Student: The target is a DUF1801 domain-containing protein from Bacteroidota: MAKKETNLTLGISEPEKVNEFMKNLKHPMKDSVEYIRSVILSTDKQIGEGIYWNAPTFYFTGKMKPFDPKEYKRYIVGFVFNKQDCIRMVFLQGASVTNRSEILEGDFKDGRKLAVFNSLEDVKAKEADLKKIIKELIKQME

The starting nanobody, numbered sequentially along its chain, is: QVQLQESGGGLVQAGGSLRLSCAASGSISSRAIAGWYRQAPGKQREFVAISLVTSTLYAGSVKGRFTISRDNAKNTVYLQMNSLEPEDTAVYYCNVSDSGDEYWGQGTQVTVSA

Predicted structure:
Amino acid sequence: MAKKETNLTLGISEPEKVNEFMKNLKHPMKDSVEYIRSVILSTDKQIGEGIYWNAPTFYFTGKMKPFDPKEYKRYIVGFVFNKQDCIRMVFLQGASVTNRSEILEGDFKDGRKLAVFNSLEDVKAKEADLKKIIKELIKQME
Amino acid sequence: QVQLQESGGGLVQAGGSLRLSCAASGSISSRAIAGWYRQAPGKQREFVAISLVTSTLYAGSVKGRFTISRDNAKNTVYLQMNSLEPEDTAVYYCNVSDSGDEYWGQGTQVTVSA
């Protein structure tokens, strides 16, 4: 079996890697990315961060029952920088959110959902729902 | 439960300076988002300055004139306001978001006379 243990699967935060990524980020909405990062980290002390899939990724660092690393059970949400005029984020387990928010989009067969932010003002309008989604996902992981 | 208390407001002539303080009754996490908002009569509350994890954000109308800072050891957030204008007249509110909970102070009045 190929080695699948990463700091994401081990629950070890890598803030220095995210800091370096942010230092070099050339996205027009960089301020919104900084704000979203802070909102996510401020939601729970057991949220860690790293660079996975070429973007900042946030995951649970608390104690969990053993799991297959390929399941990415610690994963909460990650950025996707494929658009210059908005910020997209992926919730790999977004379909499991029962206290649903209108900010989750997409009809993907694998259970993932997207959230799209069009401006810093839009981020602030959706901030409460973003926190609620993250808190629900963390409760499922504990 | 954190309680926030603003101080340092008052009456000042245009061009003057004020320093607002926001004292928290408990620890403010280094991950907490802390900021200042203001509300003028008949207007909606607007953000003024926000202290993030590694950066700060300022409203365009206050850039270069206002500076947010925080002292986590003292559980206090500050807003240094320089070159004040009559348009800065408002009630200023401290806001802290920590562990998904949001806290607001009761506000402090800043009045800038021409």

Tutor: Every structure here is modeled rather than measured, so each effect on binding is a prediction.

Student: Is binding to the target preserved in the variant with A to H at position 32?

Tutor: No, it's predicted to be greatly reduced. The binder's A32, in CDR1, has no steady contact with the target, and with histidine the complex cannot be placed reliably. No lost contact explains this, though the larger ring may disturb the loop. We keep alanine.

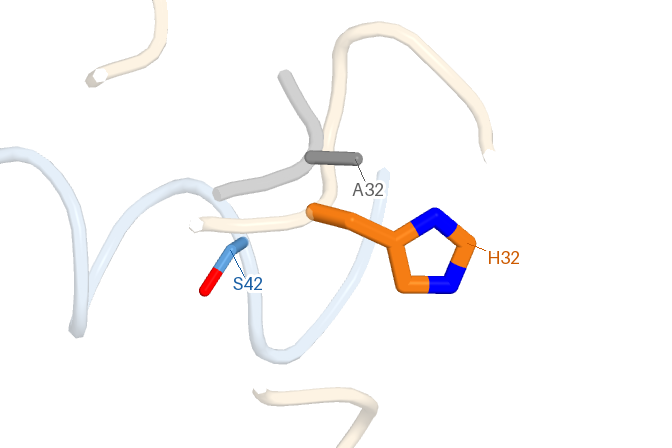
A to H at position 32 near target S42, with the old side chain gray, the new one orange and target residues blue. The close-ups each come from a single predicted structure, whose polar contacts are dashed; only those that persist from model to model count as bonds in the text.

Student: What's S to K at position 97 likely to do to binding?

Tutor: Likely enhance it. In CDR3, S97 hydrogen-bonds to target K131. Lysine instead forms a salt bridge with target E127 and a hydrogen bond to target Y35. Its reach and positive charge seem to outweigh the loss of packing between binder F47 and target K124. K97 joins the parent sequence, the best design so far.

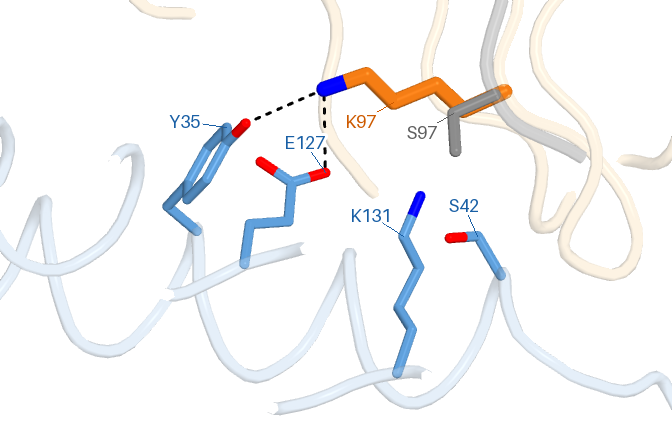
S to K at position 97, with target Y35, S42, E127 and K131.

Student: Is this binder improved by S to L at position 99?

Tutor: It appears not; predicted binding hardly changes. This CDR3 residue shares a backbone-to-backbone hydrogen bond with target S42. Leucine keeps it and also rests against target D44 and K45, but a nonpolar group may gain little beside those charged loop residues. Serine stays.

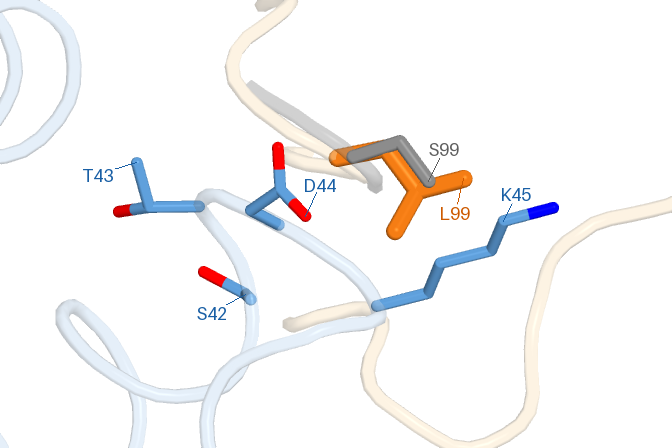
S to L at position 99, with target S42, T43, D44 and K45.

Student: Does L to N at position 52 leave the binder's affinity intact?

Tutor: No, predicted affinity drops sharply. L52, in CDR2, lies against E34, Y35 and S38 on a target helix. With asparagine, no dependable binding arrangement emerges. A polar amide is probably a poor substitute for leucine's hydrophobic surface, so we keep leucine.

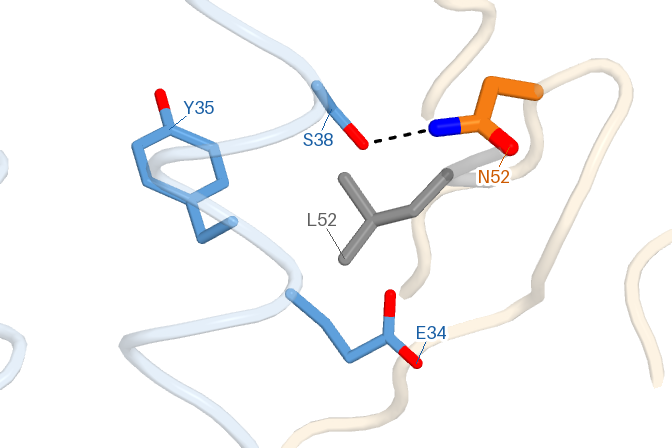
L to N at position 52, with target E34, Y35 and S38.

Student: Is it true that L to V at position 52 would leave binding unaffected?

Tutor: No, modeled binding would drop. Valine is hydrophobic but shorter, and of leucine's three partners it reaches only target S38. Binder V53 also loses its hold on S38, and binder G100 its bond to target T43. New contacts from binder I33 to target Y35 and binder Y37 to target K124 apparently don't compensate. Length seems to matter too, and leucine stays.

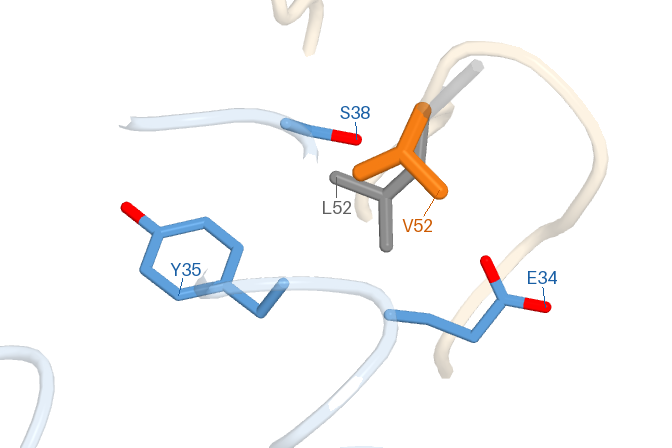
L to V at position 52, with target E34, Y35 and S38.

Student: Is binding preserved with T to R at position 54?

Tutor: No, it's predicted to weaken. T54, in CDR2, hydrogen-bonds to target E34. Arginine trades that for a salt bridge with target E49 and packing against P15 and R37, which puts two positive charges close together. Binder L57 also leaves target Y35, and binder G100 loses its bonds to target T43 and K135. Repulsion and those losses may outweigh the salt bridge, so threonine remains.

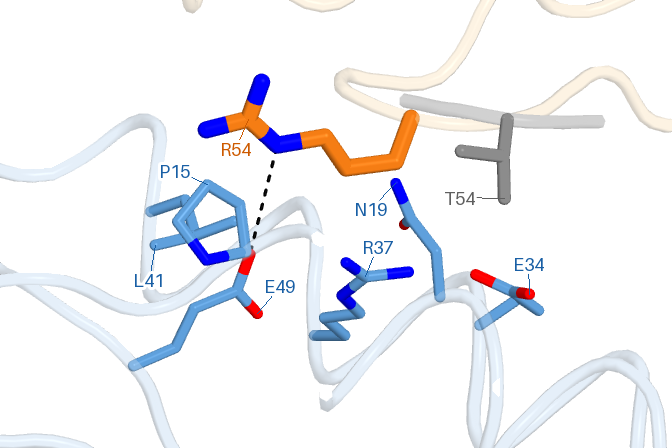
T to R at position 54, with target residues including P15, E34, R37 and E49.

Student: What's S to R at position 55 likely to do?

Tutor: Likely diminish binding. S55, also in CDR2, only grazes target E34. Arginine leans on E34 and forms a salt bridge with target D31, but it comes close to the positive target K30, and binder L57 again loses target Y35. On a surface of mixed charge, a long side chain can meet repulsion along with attraction. We keep serine.

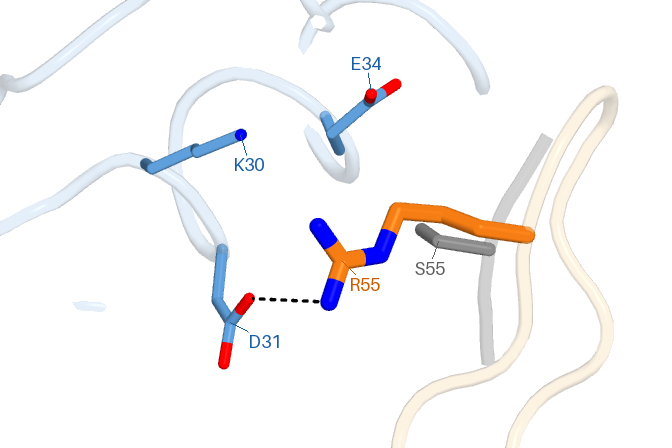
S to R at position 55, with target K30, D31 and E34.

Student: Is the binder improved by G to N at position 100?

Tutor: It appears not; predicted binding worsens. G100, in CDR3, uses its backbone to hydrogen-bond to the backbones of target S42 and T43, and to target K135. Asparagine retains only a bond to K135, and a few contacts gained elsewhere don't rescue it. Having no side chain probably lets glycine approach closely or adopt a shape that others resist. It stays.

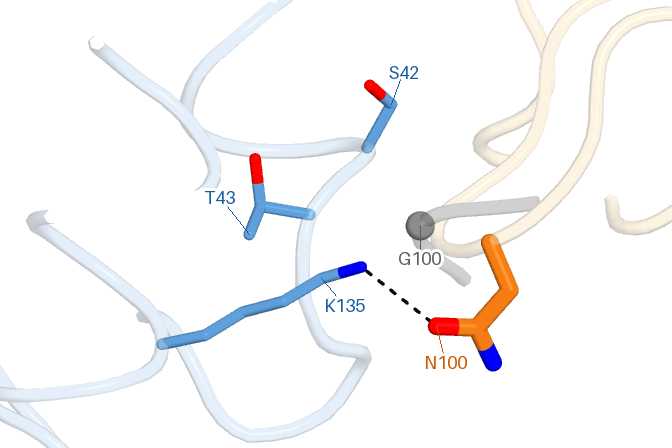
G to N at position 100, with target S42, T43 and K135.

Student: Does I to F at position 50 leave affinity intact?

Tutor: Affinity is actually predicted to increase. I50, in CDR2, scarcely reaches target Y35 and K124, whereas phenylalanine packs against both. The binder's framework residue F47 also settles against target L120 and K124. Binder S55 replaces T54 in bonding to target E34, and binder R31 loses a bond to target D44. The larger ring plausibly fills a gap, and F50 enters the parent sequence.

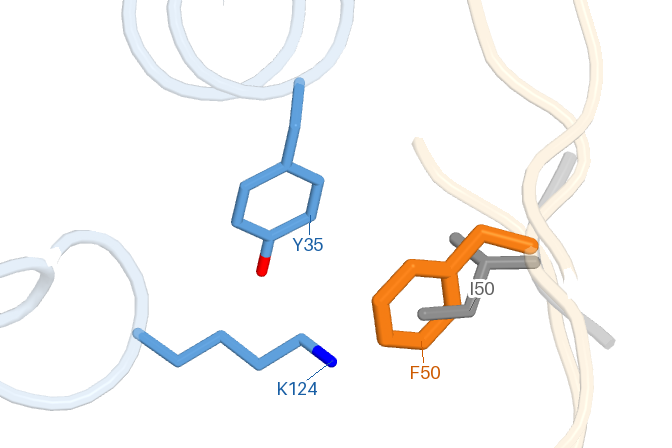
I to F at position 50, with target Y35 and K124.

Student: Is it true that R to Y at position 31 would leave binding unaffected?

Tutor: No, computed binding would fall steeply. R31, in CDR1, hydrogen-bonds to the backbone of target L41 and I47. Tyrosine only lies against L41 and S42, while binder L52 and V53 lose their packing with target S38. Arginine can donate hydrogen bonds to several backbone carbonyls at once, which tyrosine's single hydroxyl is unlikely to match. We keep arginine.

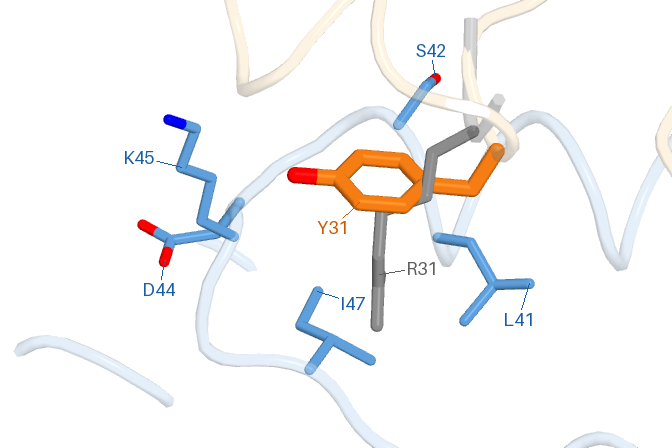
R to Y at position 31, with target L41, S42, D44, K45 and I47.

Student: Is binding preserved with S to N at position 99?

Tutor: Preserved and improved, according to the prediction. Asparagine keeps serine's backbone bond to target S42, packs against target K45 and hydrogen-bonds to K45's backbone. Binder R31 also regains its bond to target D44. Leucine touched K45 without benefit in an earlier parent sequence, so the added hydrogen bonding is the likely difference. N99 is carried forward.

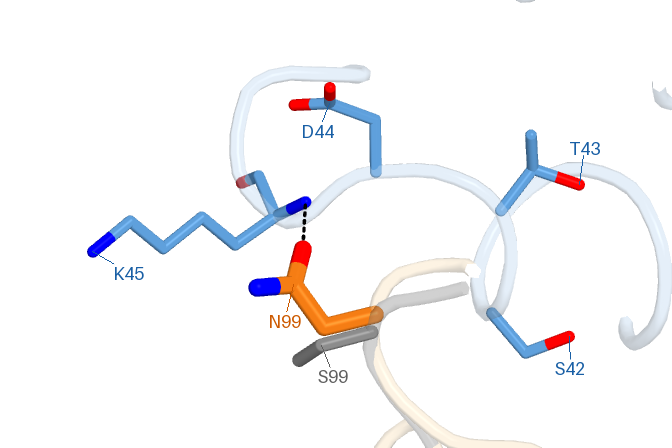
S to N at position 99, with target S42, T43, D44 and K45.

Student: What's G to V at position 100 likely to do to binding?

Tutor: Likely diminish it severely. All of glycine's hydrogen bonds, to target S42, T43 and K135, disappear, and valine merely brushes K131 and K135. Binder N99 loses its bond to target K45, and binder L57 pulls away from target Y35 and L120. A branched side chain probably keeps the loop from seating, so glycine remains.

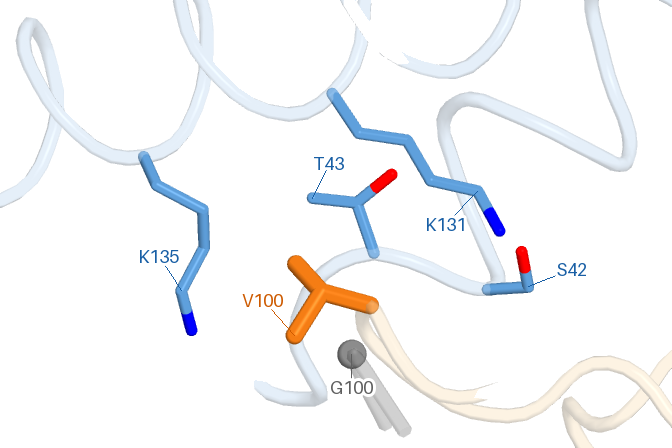
G to V at position 100, with target S42, T43, K131 and K135.

Student: Is the binder improved by V to S at position 53?

Tutor: It appears not; modeled binding worsens. V53, in CDR2, packs against target S38 and L41, and its backbone hydrogen-bonds to S38. Serine makes only faint contact with S38. Although binder R31 gains a bond to target K45's backbone, valine's nonpolar bulk seems needed to hold this stretch against the helix. Valine stays.

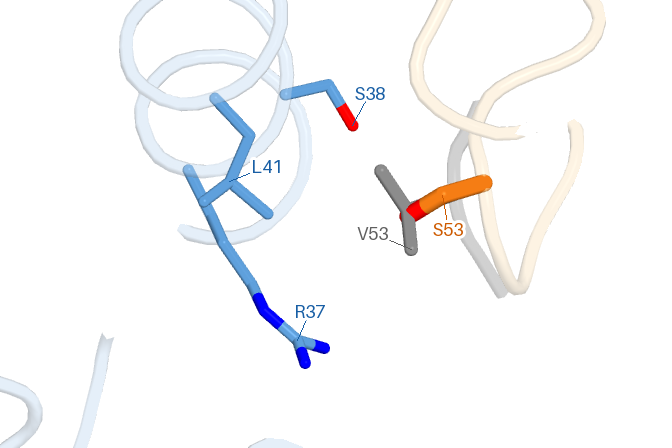
V to S at position 53, with target R37, S38 and L41.

Student: With F50 and N99 in the parent sequence, does L to V at position 52 leave affinity intact?

Tutor: No, predicted affinity drops here too. Valine again keeps target S38 while giving up E34 and Y35, and this time binder L57 loses target L120. The side effects differ between the two backgrounds but the local loss repeats, which supports the idea that leucine's reach matters. We keep it.

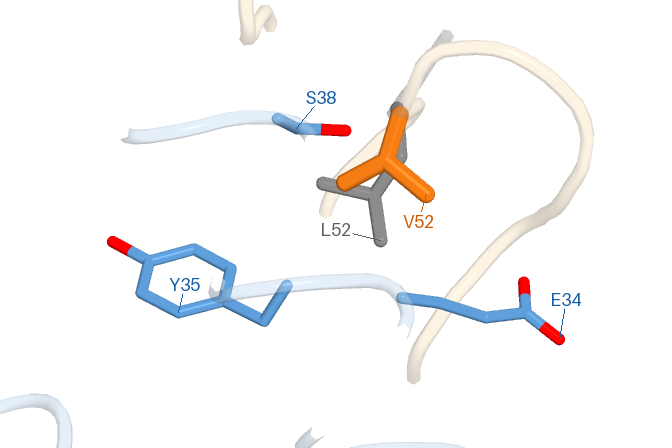
L to V at position 52, with target E34, Y35 and S38.

Student: Is it true that G to H at position 100 would leave binding unaffected?

Tutor: No, binding would be expected to drop a long way. Histidine packs against and hydrogen-bonds to target K135, but glycine's backbone bonds to target S42 and T43 are gone. Packing is also lost between binder N99 and target K45, and between binder L57 and target L120. All three replacements break that backbone pairing, suggesting the site tolerates a side chain poorly. Glycine stays.

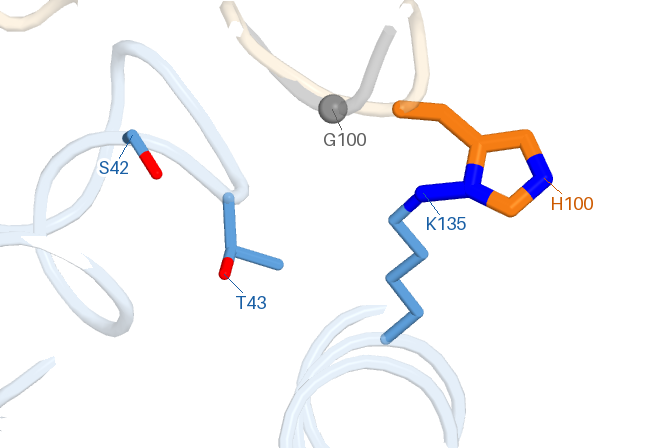
G to H at position 100, with target S42, T43 and K135.

Student: Which design comes out best overall?

Tutor: The one combining S to K at position 97, I to F at position 50 and S to N at position 99. It is predicted to bind far better than the start, with a confidently modeled interface: QVQLQESGGGLVQAGGSLRLSCAASGSISSRAIAGWYRQAPGKQREFVAFSLVTSTLYAGSVKGRFTISRDNAKNTVYLQMNSLEPEDTAVYYCNVKDNGDEYWGQGTQVTVSA

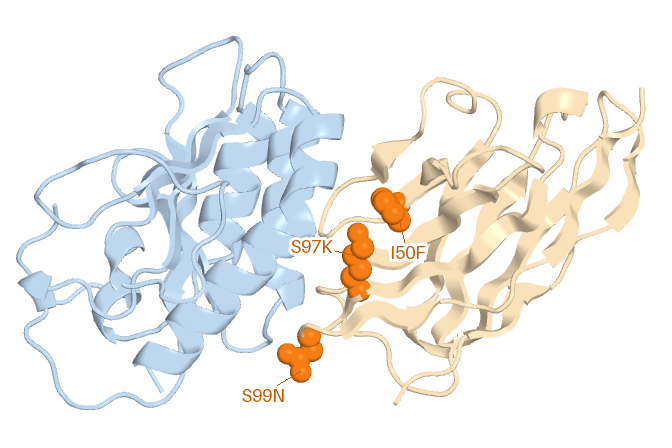
The final complex, with the target pale blue, the binder pale orange and the side chains that differ from the start as orange spheres.

Student: So what does this target want from a binder?

Tutor: The predictions favor hydrophobic side chains of sufficient size along the target helix carrying Y35 and S38: the binder's F50, L52 and V53, supported by I33 and L57, with F47 against target K124.

Where that helix runs into a loop, they favor hydrogen bonds to the target's backbone. Binder R31 reaches L41, D44 and I47, the amide-bearing N99 engages S42 and K45, and G100 pairs with S42 and T43. Nearby, a long, positive K97 suits target E127 and Y35.

They argue against replacing glycine at binder position 100, shorter or polar residues at 52, serine at 53, tyrosine at 31 and histidine at 32. At 54 and 55 they prefer small polar residues to arginine, whose salt bridges come with a like charge close by.